# An antibody Fv on the loops and strands of Group-specific protein

The surface of Group-specific protein that this Fv covered ran from a helix, through a loop, onto two strands and the turn between them. It offered aromatic side chains interspersed with charged and polar ones. Nothing was measured at the bench: all structures and effects on binding were computed.

Target sequence: MLKVQIDETEFQRLCRDRIADLVKEVEAELVFWDSAELKKRTCMSWNTIQELFFFDPRFPKRKIGSKWYFPARETRRFLEQWLIEQPML

Starting Fv: VH: QVQLVQSGAEVKKPGSSVKVSCKASGYTFTSYLISWVRQAPGQGLEYLGYIDPIFDMINYNEKFKGRVTITADKSTSTAYMELSSLRSEDTAVYYCARFLEERGVTTGLDVWGQGTMVTVSS VL: DVVMTQSPLSLPVTLGQPASISCRSSQSLLYGNRDNALNWFQQRPGQSPRRLIYKVSDRDSGVPDRFSGSGSGTDFTLKISRVEAEDVGVYYCMQQRHLPFTFGQGTKLEIK

A model of the two together, with the target as the first chain:
């Protein structure tokens, strides 16, 4: 009878490796989005963004130098809340 | 002292174009958006559109899309509005005005230019 | 387009008496449950418009405290507690919630 056994030491190593990969993926996330990234992440045109939420006072936009920047985590949180608030048919 | 100074009055024939300038001073030009608003004689105010001087964001009122072009020149701190295919009903005073858009605060049209009279007549 | 409807369109007032101007929008100006994007402007004869009030109720610098704004959602009001001669002109509300931004028709304030 063949039994599959997992070495506890090897399992702990696999878990640590997976956690390290997940942390690396999180660290590779952009800290800020520029306007191009915002359009990419929302799948919206700039005209649509302006109509729907660009002027929402909760939208965490900053103009720095000659560009708009959007803190990635705060923007994601805002968009999730904003989407919940949209009318359902 | 914050100012928006517009170009002088213009008299135009139907079918031609007009380009109105709006020179900003006394503040950081790229910190504010520039709007264009018009007022026909004895009438109310009508919004034409706005530009962020960085050219990332422009919006036109659909009523004027295809005839209006809004631009900005950062090196001279000057915004422009061009209206083409002029008609007699385009006779109006054209204003530029700025507004701030910043996290948590939208301050609508806090400083206005002096206005530019554009007269369209044959 | 969002229609902004002002009432009355003509407002004759006796000096020293209060005045009230209504502005109603055809759509809500709220973002979620937060501040309305509603502004008030005064245009004196022969002059450019001047901002009086932004964010519904915030007075601009140099605007006398006899001017006040209020409202929420679709219904907004500009009040002048005691009208003075310098208040003659046309008053406009403007919404900045929906593109294109739109103005009310204007209310002409005159002294009786």
């Amino acid at each position: 009878m063949l039994k599959v056994q997992i070495d506890e030491t090897e399992f702990q190593r696999l878990c640590r490796d997976r956690i390290a990969d997940l942390v690396k993926e999180v660290e590779a996330e952009l800290v800020f989005w520029d306007s191009a990234e915002l359009k990419k992440r929302t799948c919206m045109s700039w005209n649509t963004i302006q109509e729907l939420f660009f002027f929402d006072p909760r939208f965490p936009k900053r103009k720095i130098g000659s560009k708009w920047y959007f803190p990635a985590r705060e923007t994601r949180r805002f968009l999730e809340q904003w989407l919940i608030e949209q009318p359902m048919l | 002292q914050v100012q928006l100074v517009q170009s002088g009055a213009e008299v135009k024939k139907p079918g031609s174009s007009v380009k109105v300038s709006c020179k900003a001073s006394g503040y950081t030009f790229t910190s504010y958006l520039i709007s264009w608003v018009r007022q026909a004689p004895g009438q109310g105010l009508e919004y034409l559109g706005y530009i962020d001087p960085i050219f990332d964001m422009i919006n036109y009122n659909e009523k004027f899309k295809g005839r209006v072009t809004i631009t900005a020149d950062k090196s001279t701190s000057t915004a422009y509005m061009e209206l083409s295919s002029l008609r007699s009903e385009d006779t109006a005073v054209y204003y530029c005005a700025r507004f701030l858009e910043e996290r948590g605060v939208t301050t609508g049209l806090d400083v206005w230019g002096q206005g530019t009279m554009v007269t369209v007549s044959s | 387009d969002v229609v902004m409807t002002q009432s009355p369109l003509s407002l004759p007032v006796t000096l020293g008496q209060p005045a009230s101007i209504s502005c109603r929008s055809s759509q809500s100006l709220l973002y979620g449950n937060r501040d309305n994007a509603l502004n008030w402007f005064q245009q004196r004869p022969g002059q450019s418009p001047r901002r009086l009030i932004y964010k519904v109720s915030d007075r601009d610098s140099g605007v006398p405290d006899r001017f006040s704004g209020s409202g929420s959602g679709t219904d907004f009001t500009l009040k002048i507690s005691r009208v003075e001669a310098e208040d003659v002109g046309v008053y406009y509300c403007m919404q900045q919630r929906h593109l294109p931004f739109t103005f009310g028709q204007g209310t002409k304030l005159e002294i009786k």

Numbering is sequential along each chain, with no antibody scheme applied. Antibody residues carry VH or VL, and residues without a prefix belong to the target.

## CDR-H3 beside Phe55 and Lys61

The first candidate, VH p.Thr106Phe, replaced a threonine that only grazed Phe55. Introduced into the starting design, it produced a large loss in predicted binding. The model could not place the variant reliably, so the contacts offered no explanation.

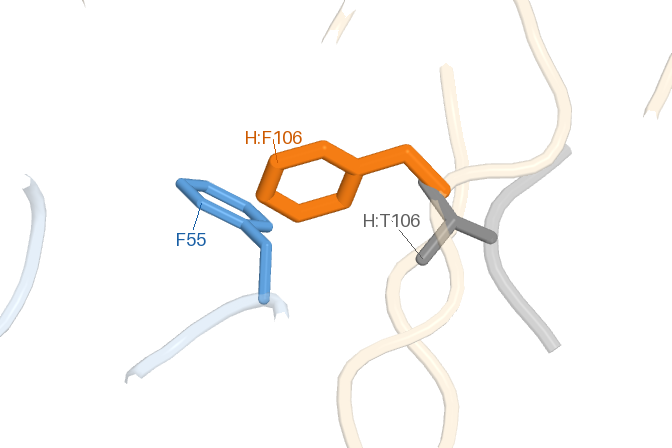
VH p.Thr106Phe is laid onto the starting pose beside Phe55, with the old side chain gray, the new one orange and target residues blue. In every panel, a dashed line is a polar contact in that particular model; the text goes by what most predictions agree on, which may be fewer bonds.

VH p.Glu101Gln neutralized a glutamate that lay against Phe55, Lys61 and Trp68 and formed a salt bridge with Lys61. This candidate was a weaker predicted binder than the start. No dependable pose emerged, but since glutamine is about the same size, the missing charge was the likely cause.

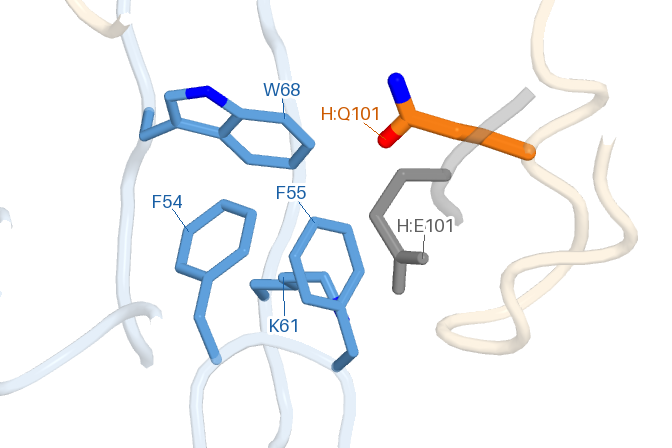
VH p.Glu101Gln is shown with Phe54, Phe55, Lys61 and Trp68.

## CDR-L1 along the Phe55–Pro57 loop

VL p.Tyr31His changed a tyrosine that rested across Phe55, Asp56 and Pro57. The variant showed poorer computed binding. Its placement was uncertain, though a smaller, more polar ring might cover that loop less well.

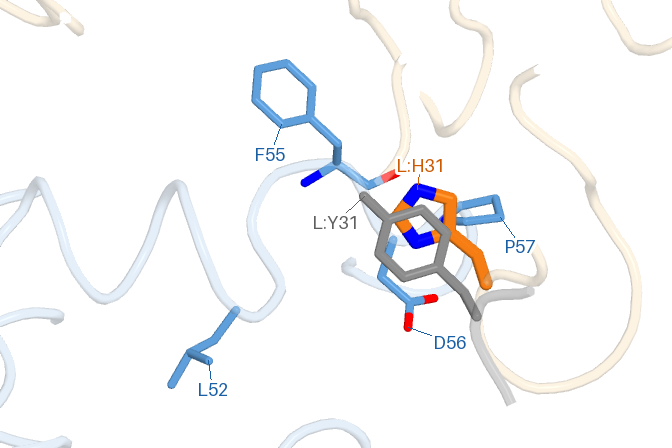
VL p.Tyr31His is shown with Leu52, Phe55, Asp56 and Pro57.

VL p.Tyr31Arg exchanged the same ring for a long, positively charged side chain. It produced a large loss in modelled binding, and the start remained the best design so far. The pose was again unresolved; presumably any attraction to Asp56 could not replace a flat aromatic face.

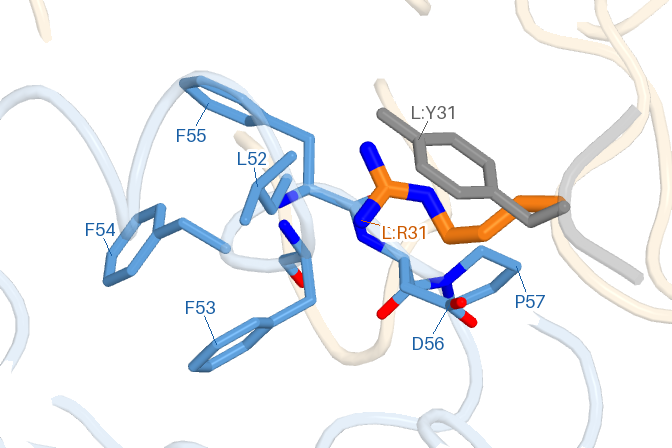
VL p.Tyr31Arg is laid onto the starting pose beside Leu52 through Pro57.

## CDR-H1, CDR-H2 and CDR-L3 across the strands and helix

VH p.Ile54Gly removed a branched side chain that leaned on Ser66 and Lys67. This candidate was a stronger predicted binder and became the best design so far. The glycine only brushed Lys63 and Ser66, but VH Leu33 now met Phe55 and VL Asp35 met Pro57. The backbone hydrogen bond from VH Ile58 to Gln50 disappeared, as did the contact between VL Arg34 and Arg58. Removing bulk at the turn probably let the Fv settle differently.

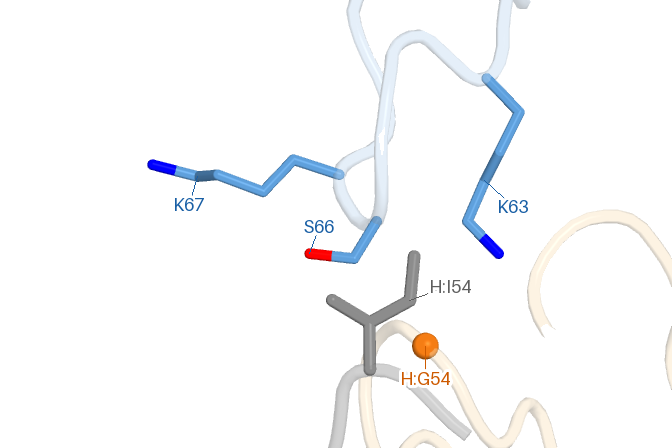
VH p.Ile54Gly is shown with Lys63, Ser66 and Lys67.

On that background, VH p.Leu33Ser shortened the leucine that had come to touch Phe55. The variant showed much poorer predicted binding and had no trustworthy pose. A small hydroxyl side chain was probably a poor substitute for hydrocarbon against the phenyl ring.

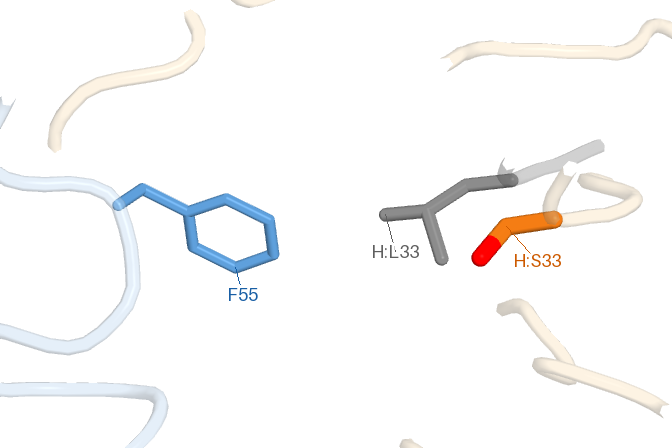
VH p.Leu33Ser is shown beside Phe55.

VH p.Asp52Trp replaced an aspartate that formed a salt bridge with Lys63 and a hydrogen bond with Trp68. Introduced into the best design so far, it produced a loss in computed binding. The indole lay against both partners, while VH Phe55 left Ser35 and picked up Lys67. Packing apparently did not repay the two polar bonds.

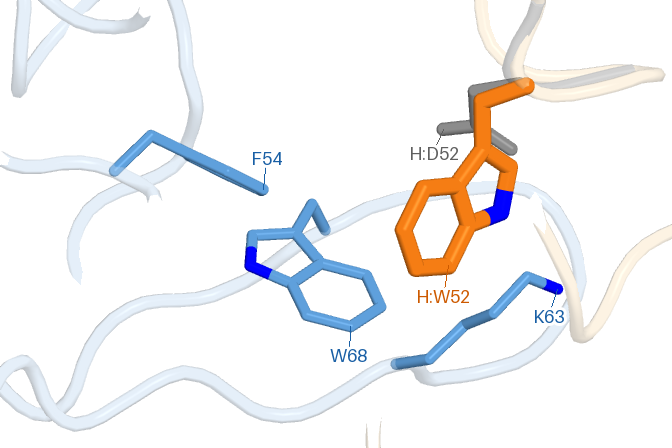
VH p.Asp52Trp is shown with Phe54, Lys63 and Trp68.

VH p.Phe55Trp/VL p.Leu99Tyr enlarged two residues: VH Phe55 had touched Ser35, Trp46 and Trp68, and VL Leu99 had touched Gln50 and Glu51 on the helix. This candidate was a far weaker predicted binder and could not be placed with confidence. Crowding was plausible, but neither mutation could be blamed alone.

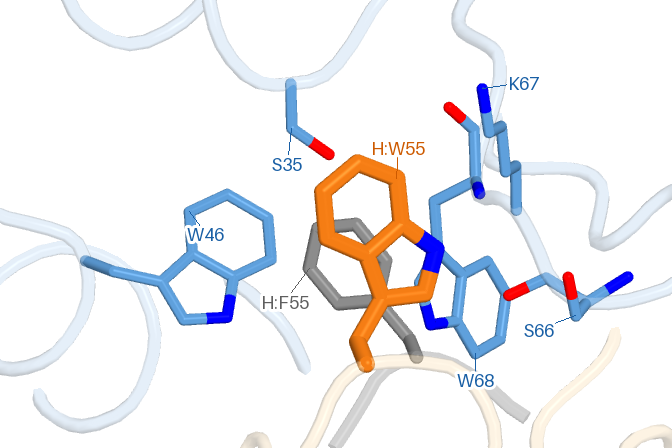
VH p.Phe55Trp is shown with Ser35, Trp46, Ser66, Lys67 and Trp68.

## CDR-L1 and CDR-H1 at the target's loops

VL p.Tyr31Asn put a short amide in place of the ring spanning Phe55, Asp56 and Pro57. The variant showed poorer modelled binding. Asparagine reached only Asp56, and VH Leu33 also lost Phe55. New contacts joined VH Leu100 to Lys63 and VL Arg97 to Asp56, and a backbone hydrogen bond joined VH Gly104 to Pro57, but these seemingly did not offset the reduced cover of the loop.

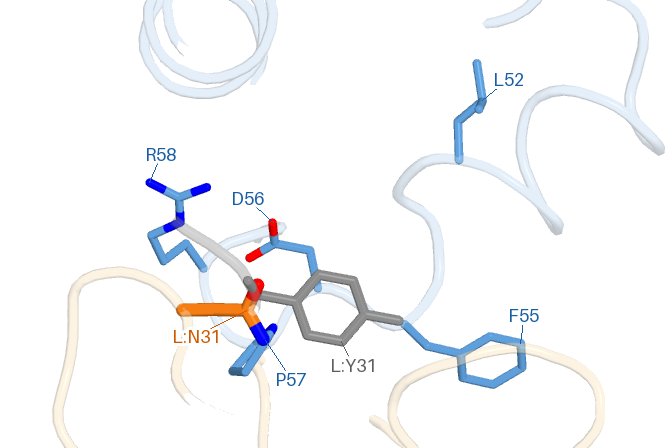
VL p.Tyr31Asn is shown with Leu52 and Phe55 through Arg58.

VH p.Thr30Trp/VL p.Arg34Ile changed a threonine whose backbone hydrogen-bonded to Lys63 and an arginine that by then had no lasting target contact. The pair produced a gain in predicted binding and was carried forward. VH Trp30 kept the backbone bond and rested on Ser66, while VL Ile34 lay against Pro57 and Arg58. VL Asn36 took over from VL Asp35 at Pro57. Added packing, or removal of a positive charge near Arg58, may have helped, but the mutations were never separated.

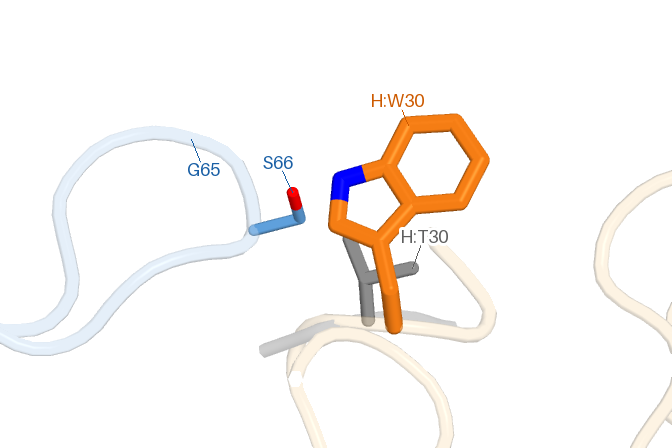
VH p.Thr30Trp is shown with Gly65 and Ser66.

## Around Trp68 and the Ser66 turn

VH p.Glu101Arg reversed the charge of the glutamate, which then touched Phe54, Phe55 and Trp68 and paired with Lys61. This candidate was a much weaker predicted binder than the best design so far. Arginine kept only a glancing contact with Trp68. Together with the glutamine result, this suggested that Lys61 favored an acidic neighbor.

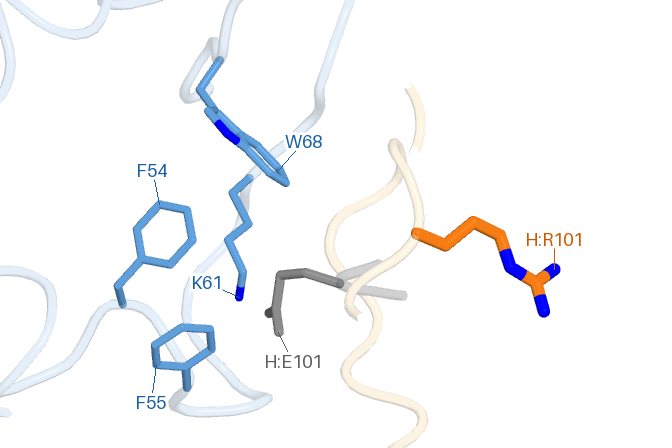
VH p.Glu101Arg is shown with Phe54, Phe55, Lys61 and Trp68.

VH p.Gly54Leu added a side chain where glycine had skimmed Lys63 and Ser66. The variant showed far poorer computed binding, with no reliable pose. Both leucine and isoleucine had now fared worse than glycine, implying either little room or a need for glycine's backbone freedom.

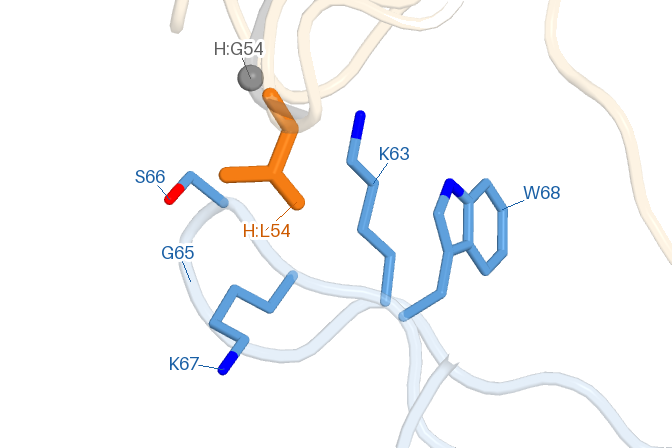
VH p.Gly54Leu is laid onto its parent's pose beside Lys63 and Gly65 through Trp68.

## Around Phe54 and Phe55

VL p.Tyr31Asn was next made alongside VH Trp30 and VL Ile34, with the tyrosine still spanning Phe55, Asp56 and Pro57. It produced a loss in predicted binding. Asparagine touched Asp56 and Pro57 this time but still missed Phe55, which pointed to that aromatic contact as the tyrosine's main contribution.

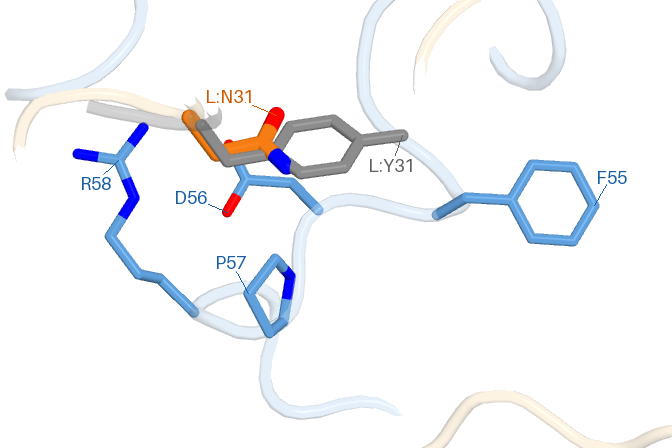
VL p.Tyr31Asn is shown with Phe55, Asp56, Pro57 and Arg58.

VH p.Thr106Phe was made on the same background, where the threonine hydrogen-bonded to the backbone of Phe55. This candidate was a stronger predicted binder and became the best design so far. The ring nestled among Phe54, Phe55, Lys61 and Trp68. The backbones of VH Arg103 and VH Gly104 hydrogen-bonded to Arg62 and Lys61 respectively, and VH Val105 met Pro57. VH Glu101 gave up Phe55 and Lys61, salt bridge included, so filling the aromatic patch apparently outweighed that ion pair. The same mutation had been strongly disfavored in the starting design. The three mutations adopted in between may have repositioned CDR-H3 to admit the ring, though the contacts did not establish how.

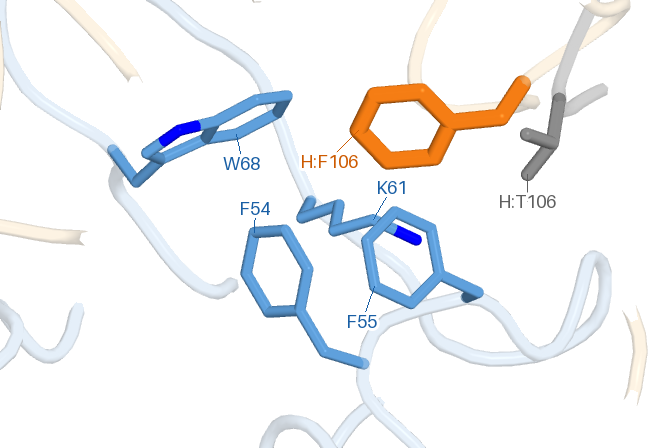
VH p.Thr106Phe is shown with Phe54, Phe55, Lys61 and Trp68.

VH p.Tyr50Ser/VH p.Asp52Ile replaced a tyrosine that hydrogen-bonded to Gln50 and touched Phe55, along with the aspartate that engaged Lys63 and Trp68. The variant showed much poorer modelled binding. VH Ser50 made no persistent contact, VH Ile52 touched only Phe54, and VH Phe55 lost Ser35 and Trp46. New hydrogen bonds to Gln50 from VH Asn59 and the VH Ile58 backbone apparently fell short of compensating. Each mutation's share of the loss remained unknown.

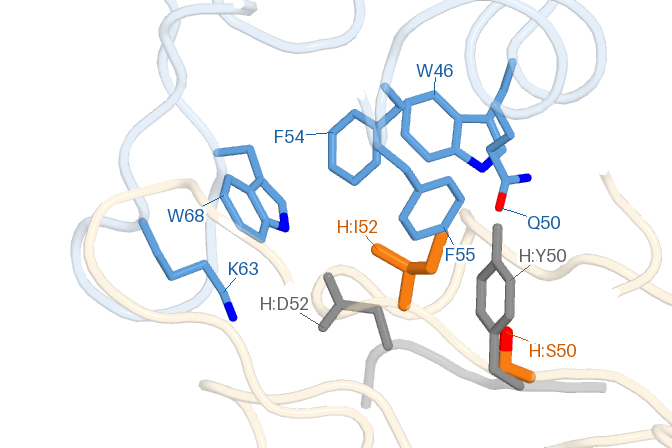
VH p.Tyr50Ser/VH p.Asp52Ile is shown with Trp46, Gln50, Phe54, Phe55, Lys63 and Trp68.

## The whole interface

The best design overall carried VH p.Thr30Trp/VH p.Ile54Gly/VH p.Thr106Phe/VL p.Arg34Ile. Its predicted binding was far better than that of the start, and its interface was modelled with moderate confidence.

Final Fv: VH: QVQLVQSGAEVKKPGSSVKVSCKASGYTFWSYLISWVRQAPGQGLEYLGYIDPGFDMINYNEKFKGRVTITADKSTSTAYMELSSLRSEDTAVYYCARFLEERGVFTGLDVWGQGTMVTVSS VL: DVVMTQSPLSLPVTLGQPASISCRSSQSLLYGNIDNALNWFQQRPGQSPRRLIYKVSDRDSGVPDRFSGSGSGTDFTLKISRVEAEDVGVYYCMQQRHLPFTFGQGTKLEIK

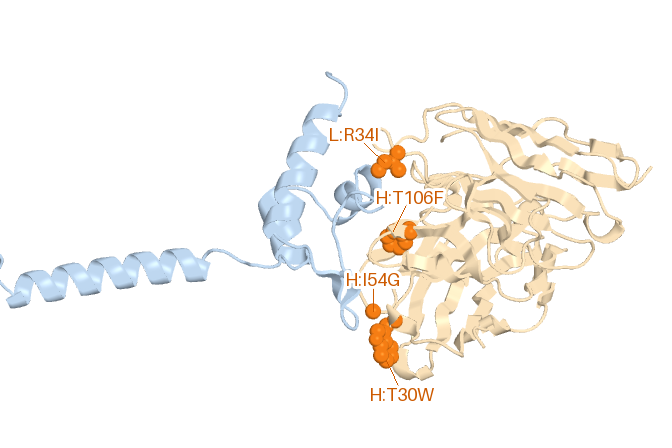
The final complex is shown with the target pale blue, the Fv pale orange and the side chains that differ from the start as orange spheres.

The predictions favored a binder that surrounded Phe55 with aromatic and aliphatic side chains: VH Leu33, VH Tyr50, VH Phe99, VL Tyr31 and VL Phe101. VH Phe106 extended that cluster toward Phe54 and Trp68, but was favored only on the background carrying the other three mutations. Along the strands, the preference was for aspartate at VH 52, facing Lys63 and Trp68, and glycine at VH 54 by the turn. VH Trp30 and VL Ile34 were favored as a pair, covering Ser66, Pro57 and Arg58.

The changes to avoid, by these predictions, were bulky aliphatic residues at VH 54, a small polar residue at VH 33, hydrophobic replacements at VH 52, smaller or charged substitutes for VL Tyr31, and joint enlargement of VH Phe55 and VL Leu99. Neutralizing or reversing VH Glu101 was also disfavored while it paired with Lys61, but was not examined once VH Phe106 was in place.